A protein surface rich in leucine, valine and methionine poses a problem of fit: a binder must shield those greasy side chains from water without crowding them, while accommodating the polar groups at their edges. The site considered here, on an ArsR family transcriptional regulator from Sphingomonadales, is such a surface, formed mostly by helices with some adjoining loops. Every structure and binding outcome below is computed, and none is measured.

Target sequence: MKPTDLSELKANAASMAQRLKVMSHPERLLMLCRMDEGEASVTELVALTGLSQSGVSQHLALLRAENVVSVRVDANTRWYSLRDPIVSGVIHTLCHLCEVTQAEGACPLPVQKQA

Starting minibinder, 64 residues: NDDGLSPSQSREKRRRLRKLLRMAIDFLGKKIERLIAKGDPEDEEELRKAIDYRGLLKMMLANL

Predicted starting complex, target first:
């Protein structure tokens, strides 16, 4: 048994489980899918989710604490984007499948703006 | 924490998310089967990503 593999496996599993846990919320996942298309402002995410601004901000704080998203401040606007490449890959796969489902038809996600 | 959503609204949204996750898991399962059957060495990274992402999506489903 390789000590590095076991220790990294446990650490990676715990860290990934925490990231997956914060992503396993419908509104956070919807926000992540929007951020897969590019930077998003809080105002855009409020409109997308229908949550309050404080609710969206709390979700973003959780995502930022887990290094899932990052923030860029430009004048009075905070722009959020995906940061973690593993999370980004999973999100991209999920959202892409939802948008262009070849086997299943319409995506069951809440409203997404597509055209 | 559900950001003030009612329990029924939160339960319904989790149900929809579970359905999406199951769709994605199934889609990747079929993709994995096709890539294995094709056996093209140039597809090895795509195959590995599909396997990894399917496993992670199953973990996401287990957390709902």
């Amino acid at each position: 048994m390789k000590p590095t593999d076991l220790s990294e496996l446990k650490a990676n599993a715990a860290s990934m489980a925490q990231r997956l846990k914060v992503m396993s919320h419908p509104e956070r996942l919807l926000m992540l899918c929007r951020m897969d298309e590019g930077e998003a402002s809080v105002t855009e995410l409020v409109a997308l989710t229908g949550l309050s601004q404080s609710g969206v901000s709390q979700h973003l704080a959780l995502l930022r604490a887990e290094n899932v998203v990052s923030v860029r401040v430009d004048a009075n606007t905070r722009w959020y984007s995906l940061r973690d490449p593993i999370v980004s890959g999973v999100i991209h796969t999920l959202c892409h499948l939802c948008e262009v489902t070849q086997a299943e038809g319409a995506c069951p996600l809440p409203v997404q703006k597509q055209a | 924490n559900d950001d003030g959503l009612s329990p029924s609204q939160s339960r319904e949204k989790r149900r929809r998310l579970r359905k999406l996750l199951r769709m994605a898991i199934d889609f990747l399962g079929k993709k994995i089967e096709r890539l294995i059957a094709k056996g093209d060495p140039e597809d090895e990274e795509e195959l590995r990503k599909a396997i990894d992402y399917r496993g992670l999506l199953k973990m996401m489903l287990a957390n709902l």

The binder lays two helices against the target. The first reaches the target's Pro26, Glu27 and a stretch running from Thr93 to Leu109, while the second covers the target's Leu20, Met23 and Val90. Each variant is made from the best design so far, called the template, and is judged against it.

Isoleucine in place of Asp52 appears to improve predicted binding. Neither side chain keeps a steady contact with the target from this position on the second helix, but binder Met60 now meets target Leu29, and binder Asn63 meets target Lys21. Removing a charge near a nonpolar surface may help the helix settle, though the contacts offer no direct explanation. This variant becomes the template.

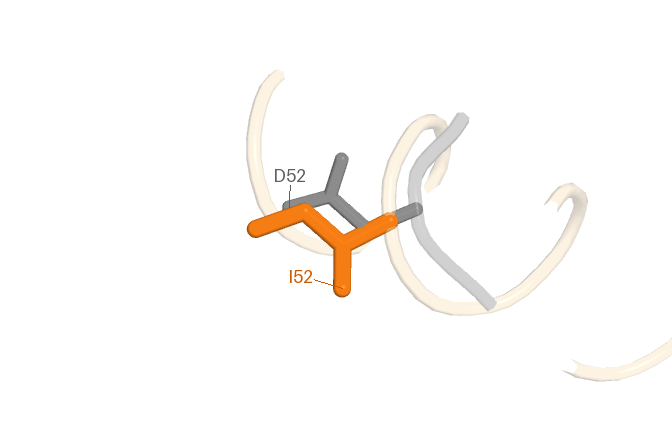
Isoleucine in place of Asp52, with the old side chain gray and the new one orange; target residues are blue in close-ups, but none is near enough to be drawn here. Only one of the repeated predictions is pictured each time, with dashes for its possible hydrogen bonds; only those that persist from model to model count as bonds in the text.

For phenylalanine in place of binder Leu20, the predicted verdict is an improved binder. The leucine, on the first helix, lies against target Leu94, Cys98, Pro108 and Leu109. The ring gives up Leu109 and adds Leu97 and Cys107, plausibly covering this nonpolar patch well. Phe20 is carried forward.

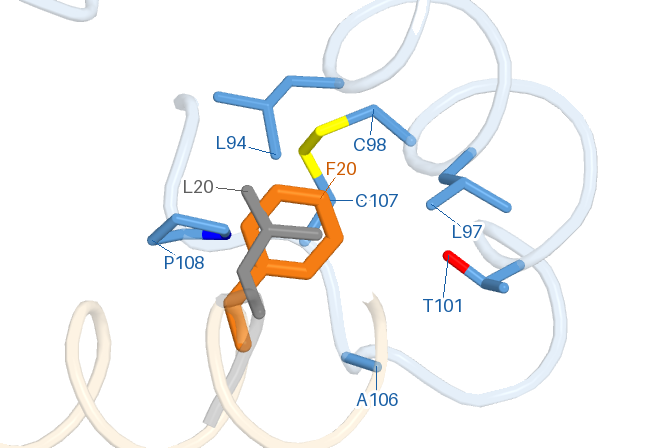
Phenylalanine in place of binder Leu20, among target Leu94, Leu97, Cys98, Cys107 and Pro108.

Introducing leucine in place of Phe20, leucine in place of Ile52 and alanine in place of Leu56 keeps predicted affinity about level. Position 20 regains its original contacts, Leu52 reaches target Ile86, and Ala56 retains target Leu20 while ceding target Val90 to binder Leu57. A level result can conceal opposing effects, so none of the three is necessarily neutral. The template stays.

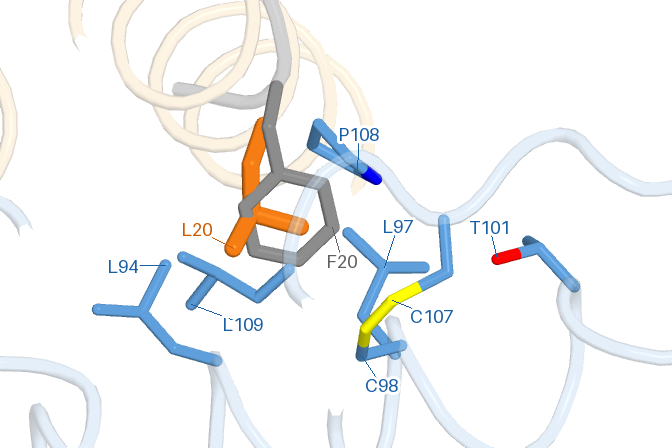
Leucine in place of Phe20, near target Leu94, Cys98, Pro108 and Leu109.

Arginine in place of Lys13, together with aspartate in place of Asn63, appears to impair modelled binding. On the first helix, arginine preserves the salt bridge to target Glu27 and adds both a contact with target Leu30 and a hydrogen bond to the backbone of target Thr49. Aspartate rests against target Lys21, as asparagine does. These contacts do not explain the loss, and the pair is dropped.

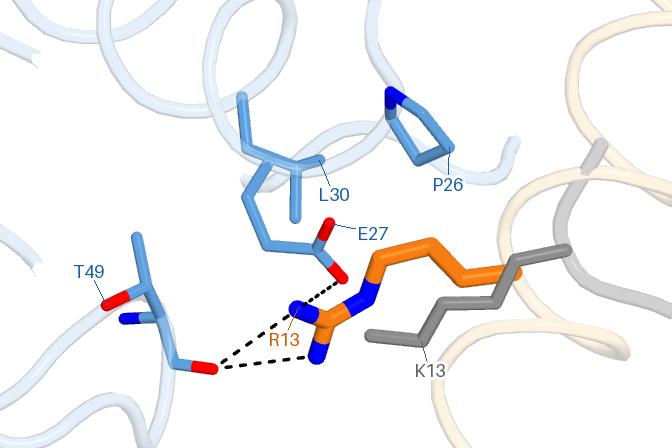
Arginine in place of Lys13, with target Pro26, Glu27, Leu30 and Thr49.

Serine in place of Leu28 is judged, by prediction, to give a weaker binder. Leucine extends from the first helix to target Thr93, which the short, polar serine only grazes. Threonine has a methyl group as well as a hydroxyl, so a nonpolar neighbour probably provides useful cover. Leu28 stays.

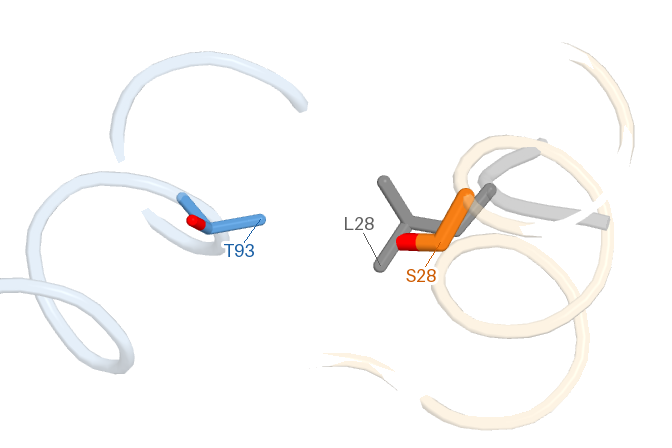
Serine in place of Leu28, beside target Thr93.

Introducing tryptophan in place of Met59 sharply lowers predicted affinity. Methionine, on the second helix, touches target Leu20. The indole also reaches target Ala17 and Lys21, but binder Met60 loses its backbone hydrogen bond to target Ser24. The rigid ring may displace the end of the helix where a flexible chain fits easily. Met59 is retained.

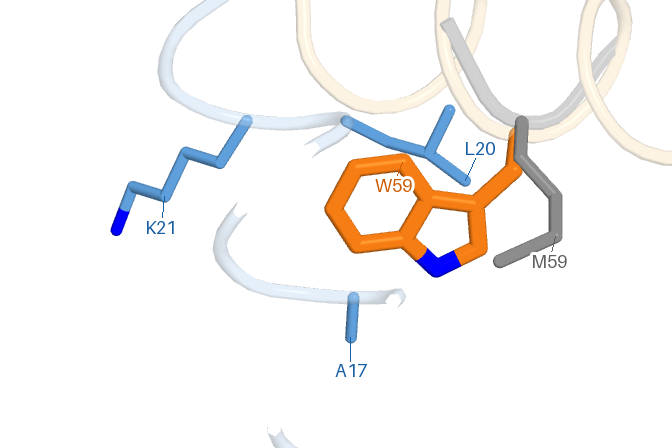
Tryptophan in place of Met59, with target Ala17, Leu20 and Lys21.

Histidine in place of Leu28, with aspartate in place of Tyr53, appears to impair computed binding severely. Histidine makes only glancing contact with target Thr93 and Leu97. On the second helix, aspartate trades the tyrosine's packing against target Gly89 and Val90 for a hydrogen bond to Thr93, and binder Leu21 also loses target Leu94. New contacts from the binder's opening loop seem a poor return for this lost nonpolar cover, though blame cannot be divided between the replacements. Neither is kept.

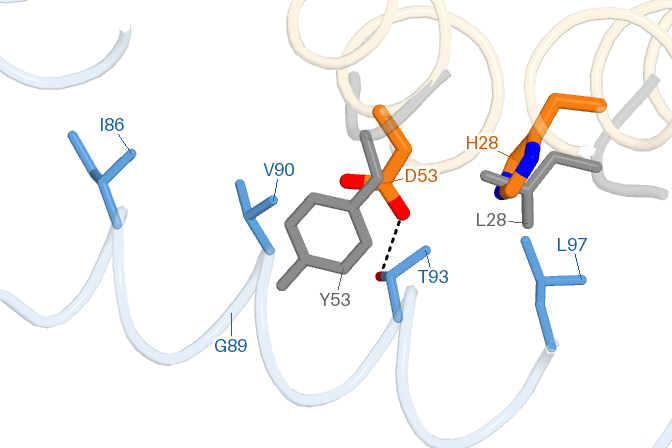
Aspartate in place of Tyr53 and histidine in place of Leu28, with target Ile86, Gly89, Val90, Thr93 and Leu97.

For phenylalanine in place of Leu56, the computed verdict is an impaired binder. The ring keeps the leucine's contacts with target Leu20 and Val90 and adds target Met23 and Ile86, but binder Met60 comes off target Leu20. A large side chain may win its contacts at a neighbour's expense. The template is unchanged.

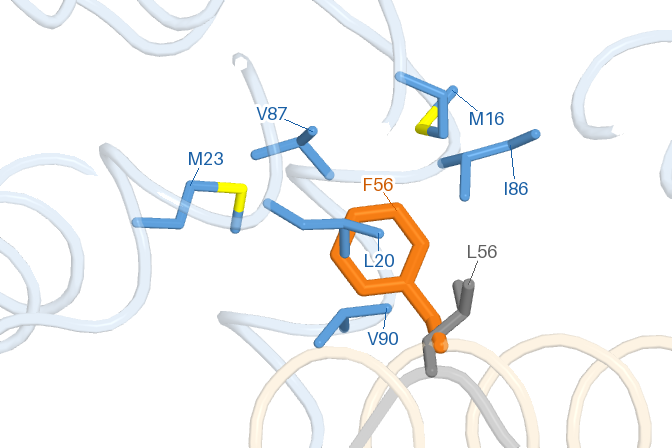
Phenylalanine in place of Leu56, among target Leu20, Met23, Ile86 and Val90.

Introducing serine in place of Asn1 and leucine in place of Phe20 lowers expected affinity. At the binder's tip, serine loses only a faint contact with target Gln58. Leucine keeps most of the ring's partners but misses target Cys107. Position 20 is the likelier cause, given the earlier comparison of leucine with phenylalanine alone. Both replacements are set aside.

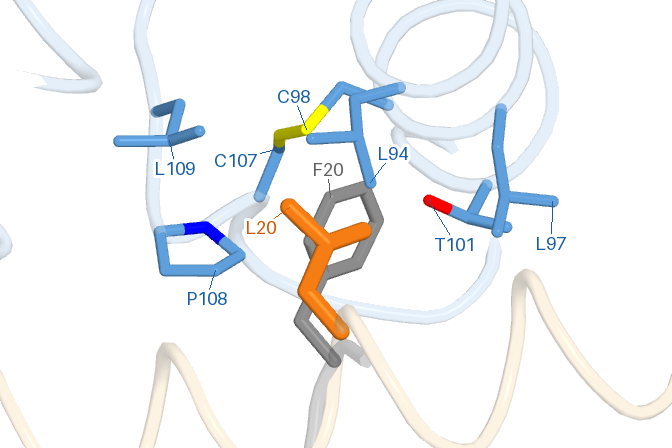
Leucine in place of Phe20, with target Leu94, Leu97, Cys98, Cys107 and Pro108.

Lysine in place of Phe20 appears to impair predicted binding greatly. The binder can no longer be placed reliably on the target, so there are no new contacts to interpret. A reasonable inference is that the patch around target Leu94, Leu97 and Pro108 cannot repay the cost of stripping water from a charged amine. The template keeps phenylalanine.

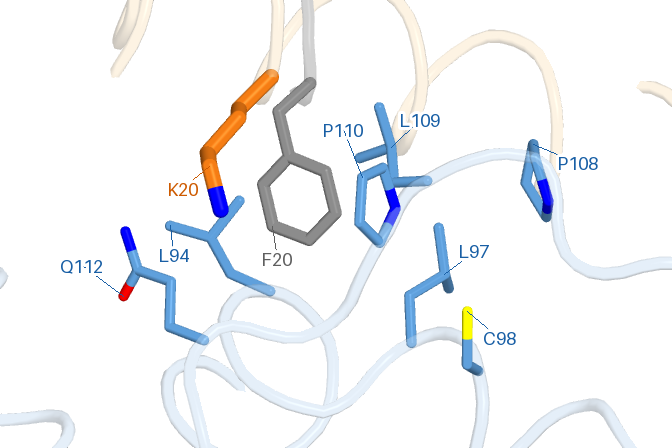
Lysine in place of Phe20, drawn with target Leu94, Leu97, Cys98, Pro108 and Leu109.

Alanine in place of Leu56, on its own, is rated a better binder in the prediction. The methyl group still touches target Leu20 but releases target Val90, which binder Leu57 picks up, while binder Ile52 gains target Ile86. Read alongside the phenylalanine result at this position, this suggests that a small residue lets its neighbours seat better. Ala56 joins the template.

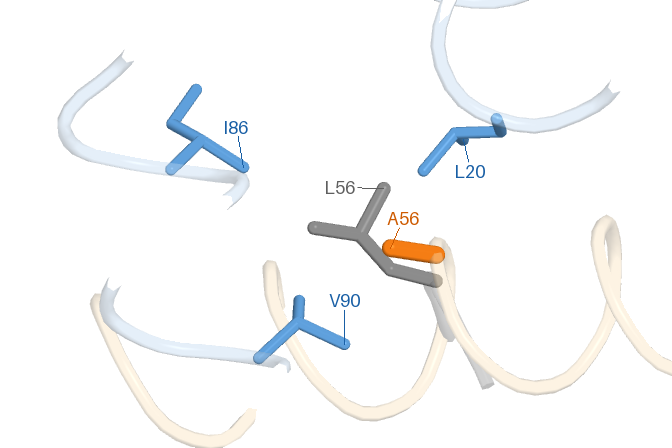
Alanine in place of Leu56, with target Leu20, Ile86 and Val90.

Introducing threonine in place of Ser10, arginine in place of Lys13 and valine in place of Leu57 leaves modelled affinity much as it is. Position 10 has no lasting target contact in either form. Arginine holds the salt bridge to target Glu27 while exchanging target Pro26 for Pro110, and valine only brushes target Val90 and Leu94, where leucine packs. None is adopted.

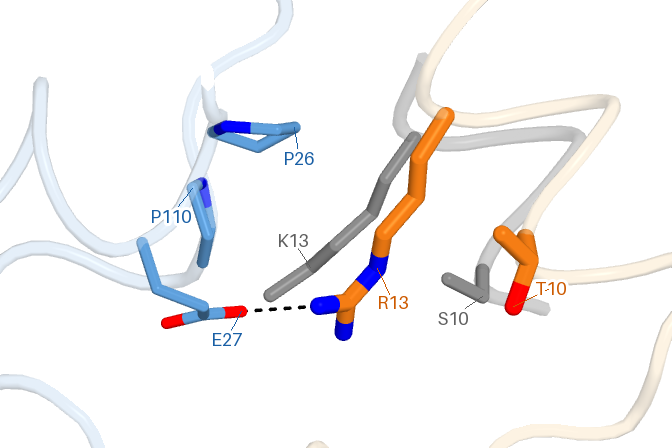
Arginine in place of Lys13 and threonine in place of Ser10, with target Pro26, Glu27 and Pro110.

Glutamate in place of Asp2, paired with valine in place of Leu57, appears to improve computed binding. In the opening loop, position 2 shifts its light touch from target Leu51 to Gly55 and Gln58, and binder Asp3 gains a hydrogen bond to target His59. Valine again draws back from target Val90 and Leu94. A better-anchored loop could explain the gain, but neither replacement is tested alone. Both go forward.

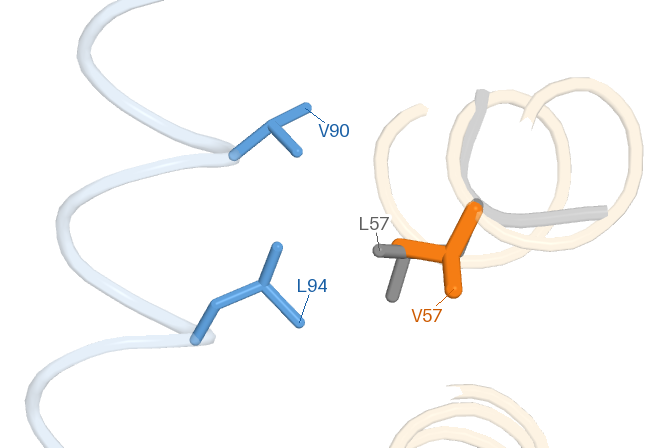
Valine in place of Leu57, near target Val90 and Leu94.

For alanine in place of Leu64, the predicted verdict is an equivalent binder. This terminal residue loses most of its contact with target Ser24, and binder Leu17 parts from target Leu29. Packing a leucine against a small polar residue at a chain end may be worth little. The template remains as it is.

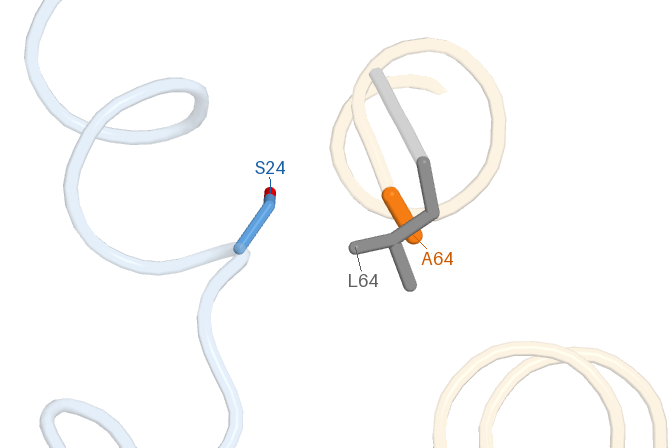
Alanine in place of Leu64, beside target Ser24.

Introducing valine in place of Phe20, glycine in place of Ala24 and alanine in place of Leu64 raises predicted affinity. Valine leaves target Leu94, Leu97 and Cys98 and sits against the loop residues Pro108 and Leu109. Gly24, like the alanine before it, scarcely reaches target Leu94 and Leu97, and Ala64 skims target Ser24. Elsewhere, binder Arg14 gains a hydrogen bond to that serine's backbone, Phe27 gains target Thr93 and Val57 gains target Leu94, while binder Leu17 and Met60 lose target Leu29. Smaller residues a turn apart may let the first helix lie closer, but the credit belongs to the set. All three enter the template.

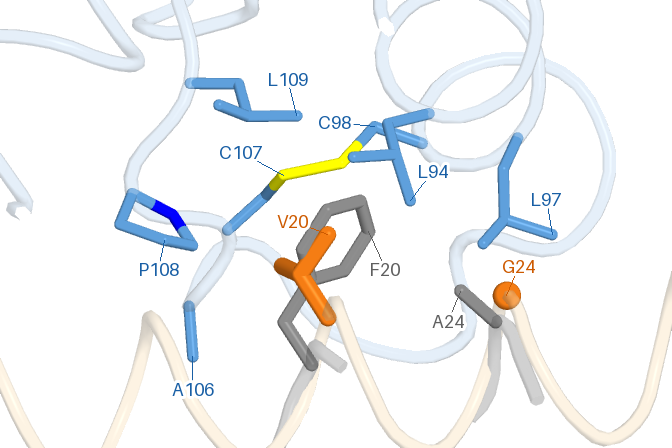
Valine in place of Phe20 and glycine in place of Ala24, with target Leu94, Leu97, Cys98, Pro108 and Leu109.

Aspartate in place of Tyr53, phenylalanine in place of Met60 and arginine in place of Asn63 together appear to weaken modelled binding drastically. No trustworthy arrangement of the complex emerges. In the template, Tyr53 covers target Ile86, Gly89 and Val90, Met60 fits among target Leu20, Met23 and Leu94, and Asn63 adjoins target Lys21. A buried charge, a crowded ring and repulsion between arginine and lysine are all possible causes. The variant is discarded.

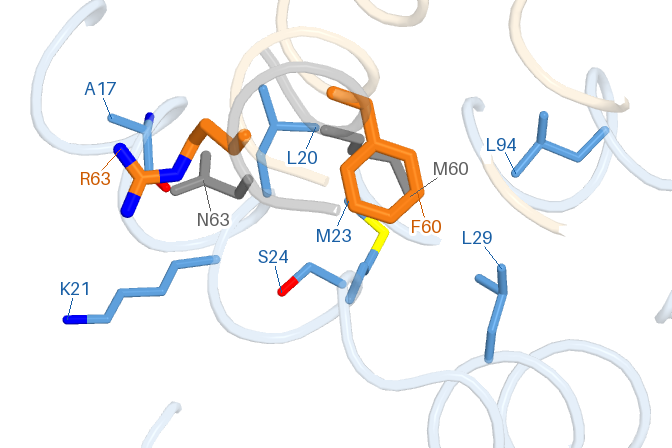
Phenylalanine in place of Met60 and arginine in place of Asn63, with target Leu20, Lys21, Met23, Ser24 and Leu94.

Tyrosine in place of Asn63 is predicted to give a comparable binder. Near the end of the second helix, the ring keeps target Lys21 and adds target Leu20, while binder Arg14 loses its hydrogen bond to the backbone of target Ser24. Gain and loss may offset each other, and Asn63 stays.

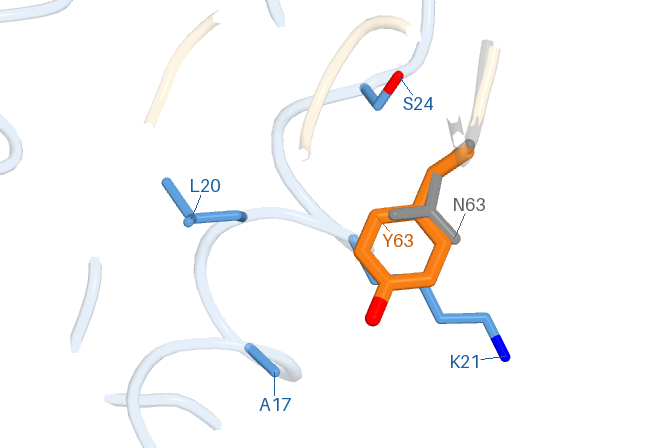
Tyrosine in place of Asn63, with target Ala17, Leu20, Lys21 and Ser24.

The best design overall is the template carrying Glu2, Val20, Gly24, Ile52, Ala56, Val57 and Ala64. It is predicted to bind far better than the starting design, and its interface is modelled with confidence.

Final sequence: NEDGLSPSQSREKRRRLRKVLRMGIDFLGKKIERLIAKGDPEDEEELRKAIIYRGAVKMMLANA

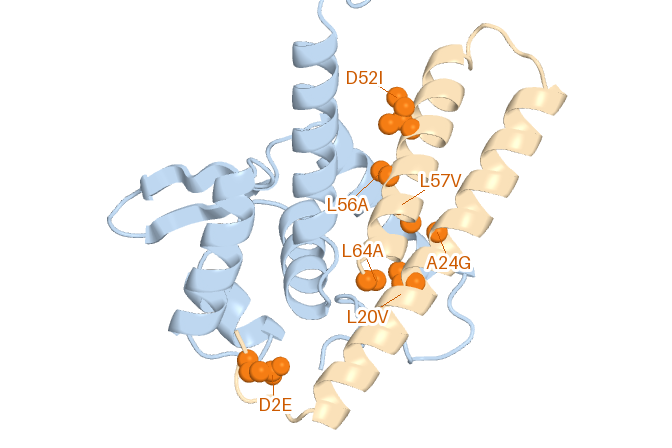
The whole final complex, with the target pale blue, the binder pale orange and the side chains that differ from the start as orange spheres.

The predictions favor a closely fitted nonpolar face with polar anchors at its edge. On the binder's first helix, Leu17 covers target Ser24 to Pro26, while binder Leu21, Met23, Phe27 and Leu28 cover target Thr93, Leu94 and Leu97. Binder position 20 does best with a nonpolar side chain whose size suits its surroundings: phenylalanine outranks leucine, and valine does well in the company of Gly24 and Ala64. On the second helix, the favored arrangement has isoleucine at 52, tyrosine at 53, a small residue at 56, an aliphatic one at 57 and flexible methionines at 59 and 60. At the edge, binder Asp3, Lys13 and Arg14 pair with target His59, Glu27 and the Ser24 backbone, respectively.

The predictions disfavor lysine at binder position 20, serine at 28, aspartate at 52 and bulky rings at 56 or 59. Aspartate at 53 is also suspect, although it appears only alongside other replacements. Against this target, a side chain that touches more residues is a poor bargain if it costs its neighbours their fit.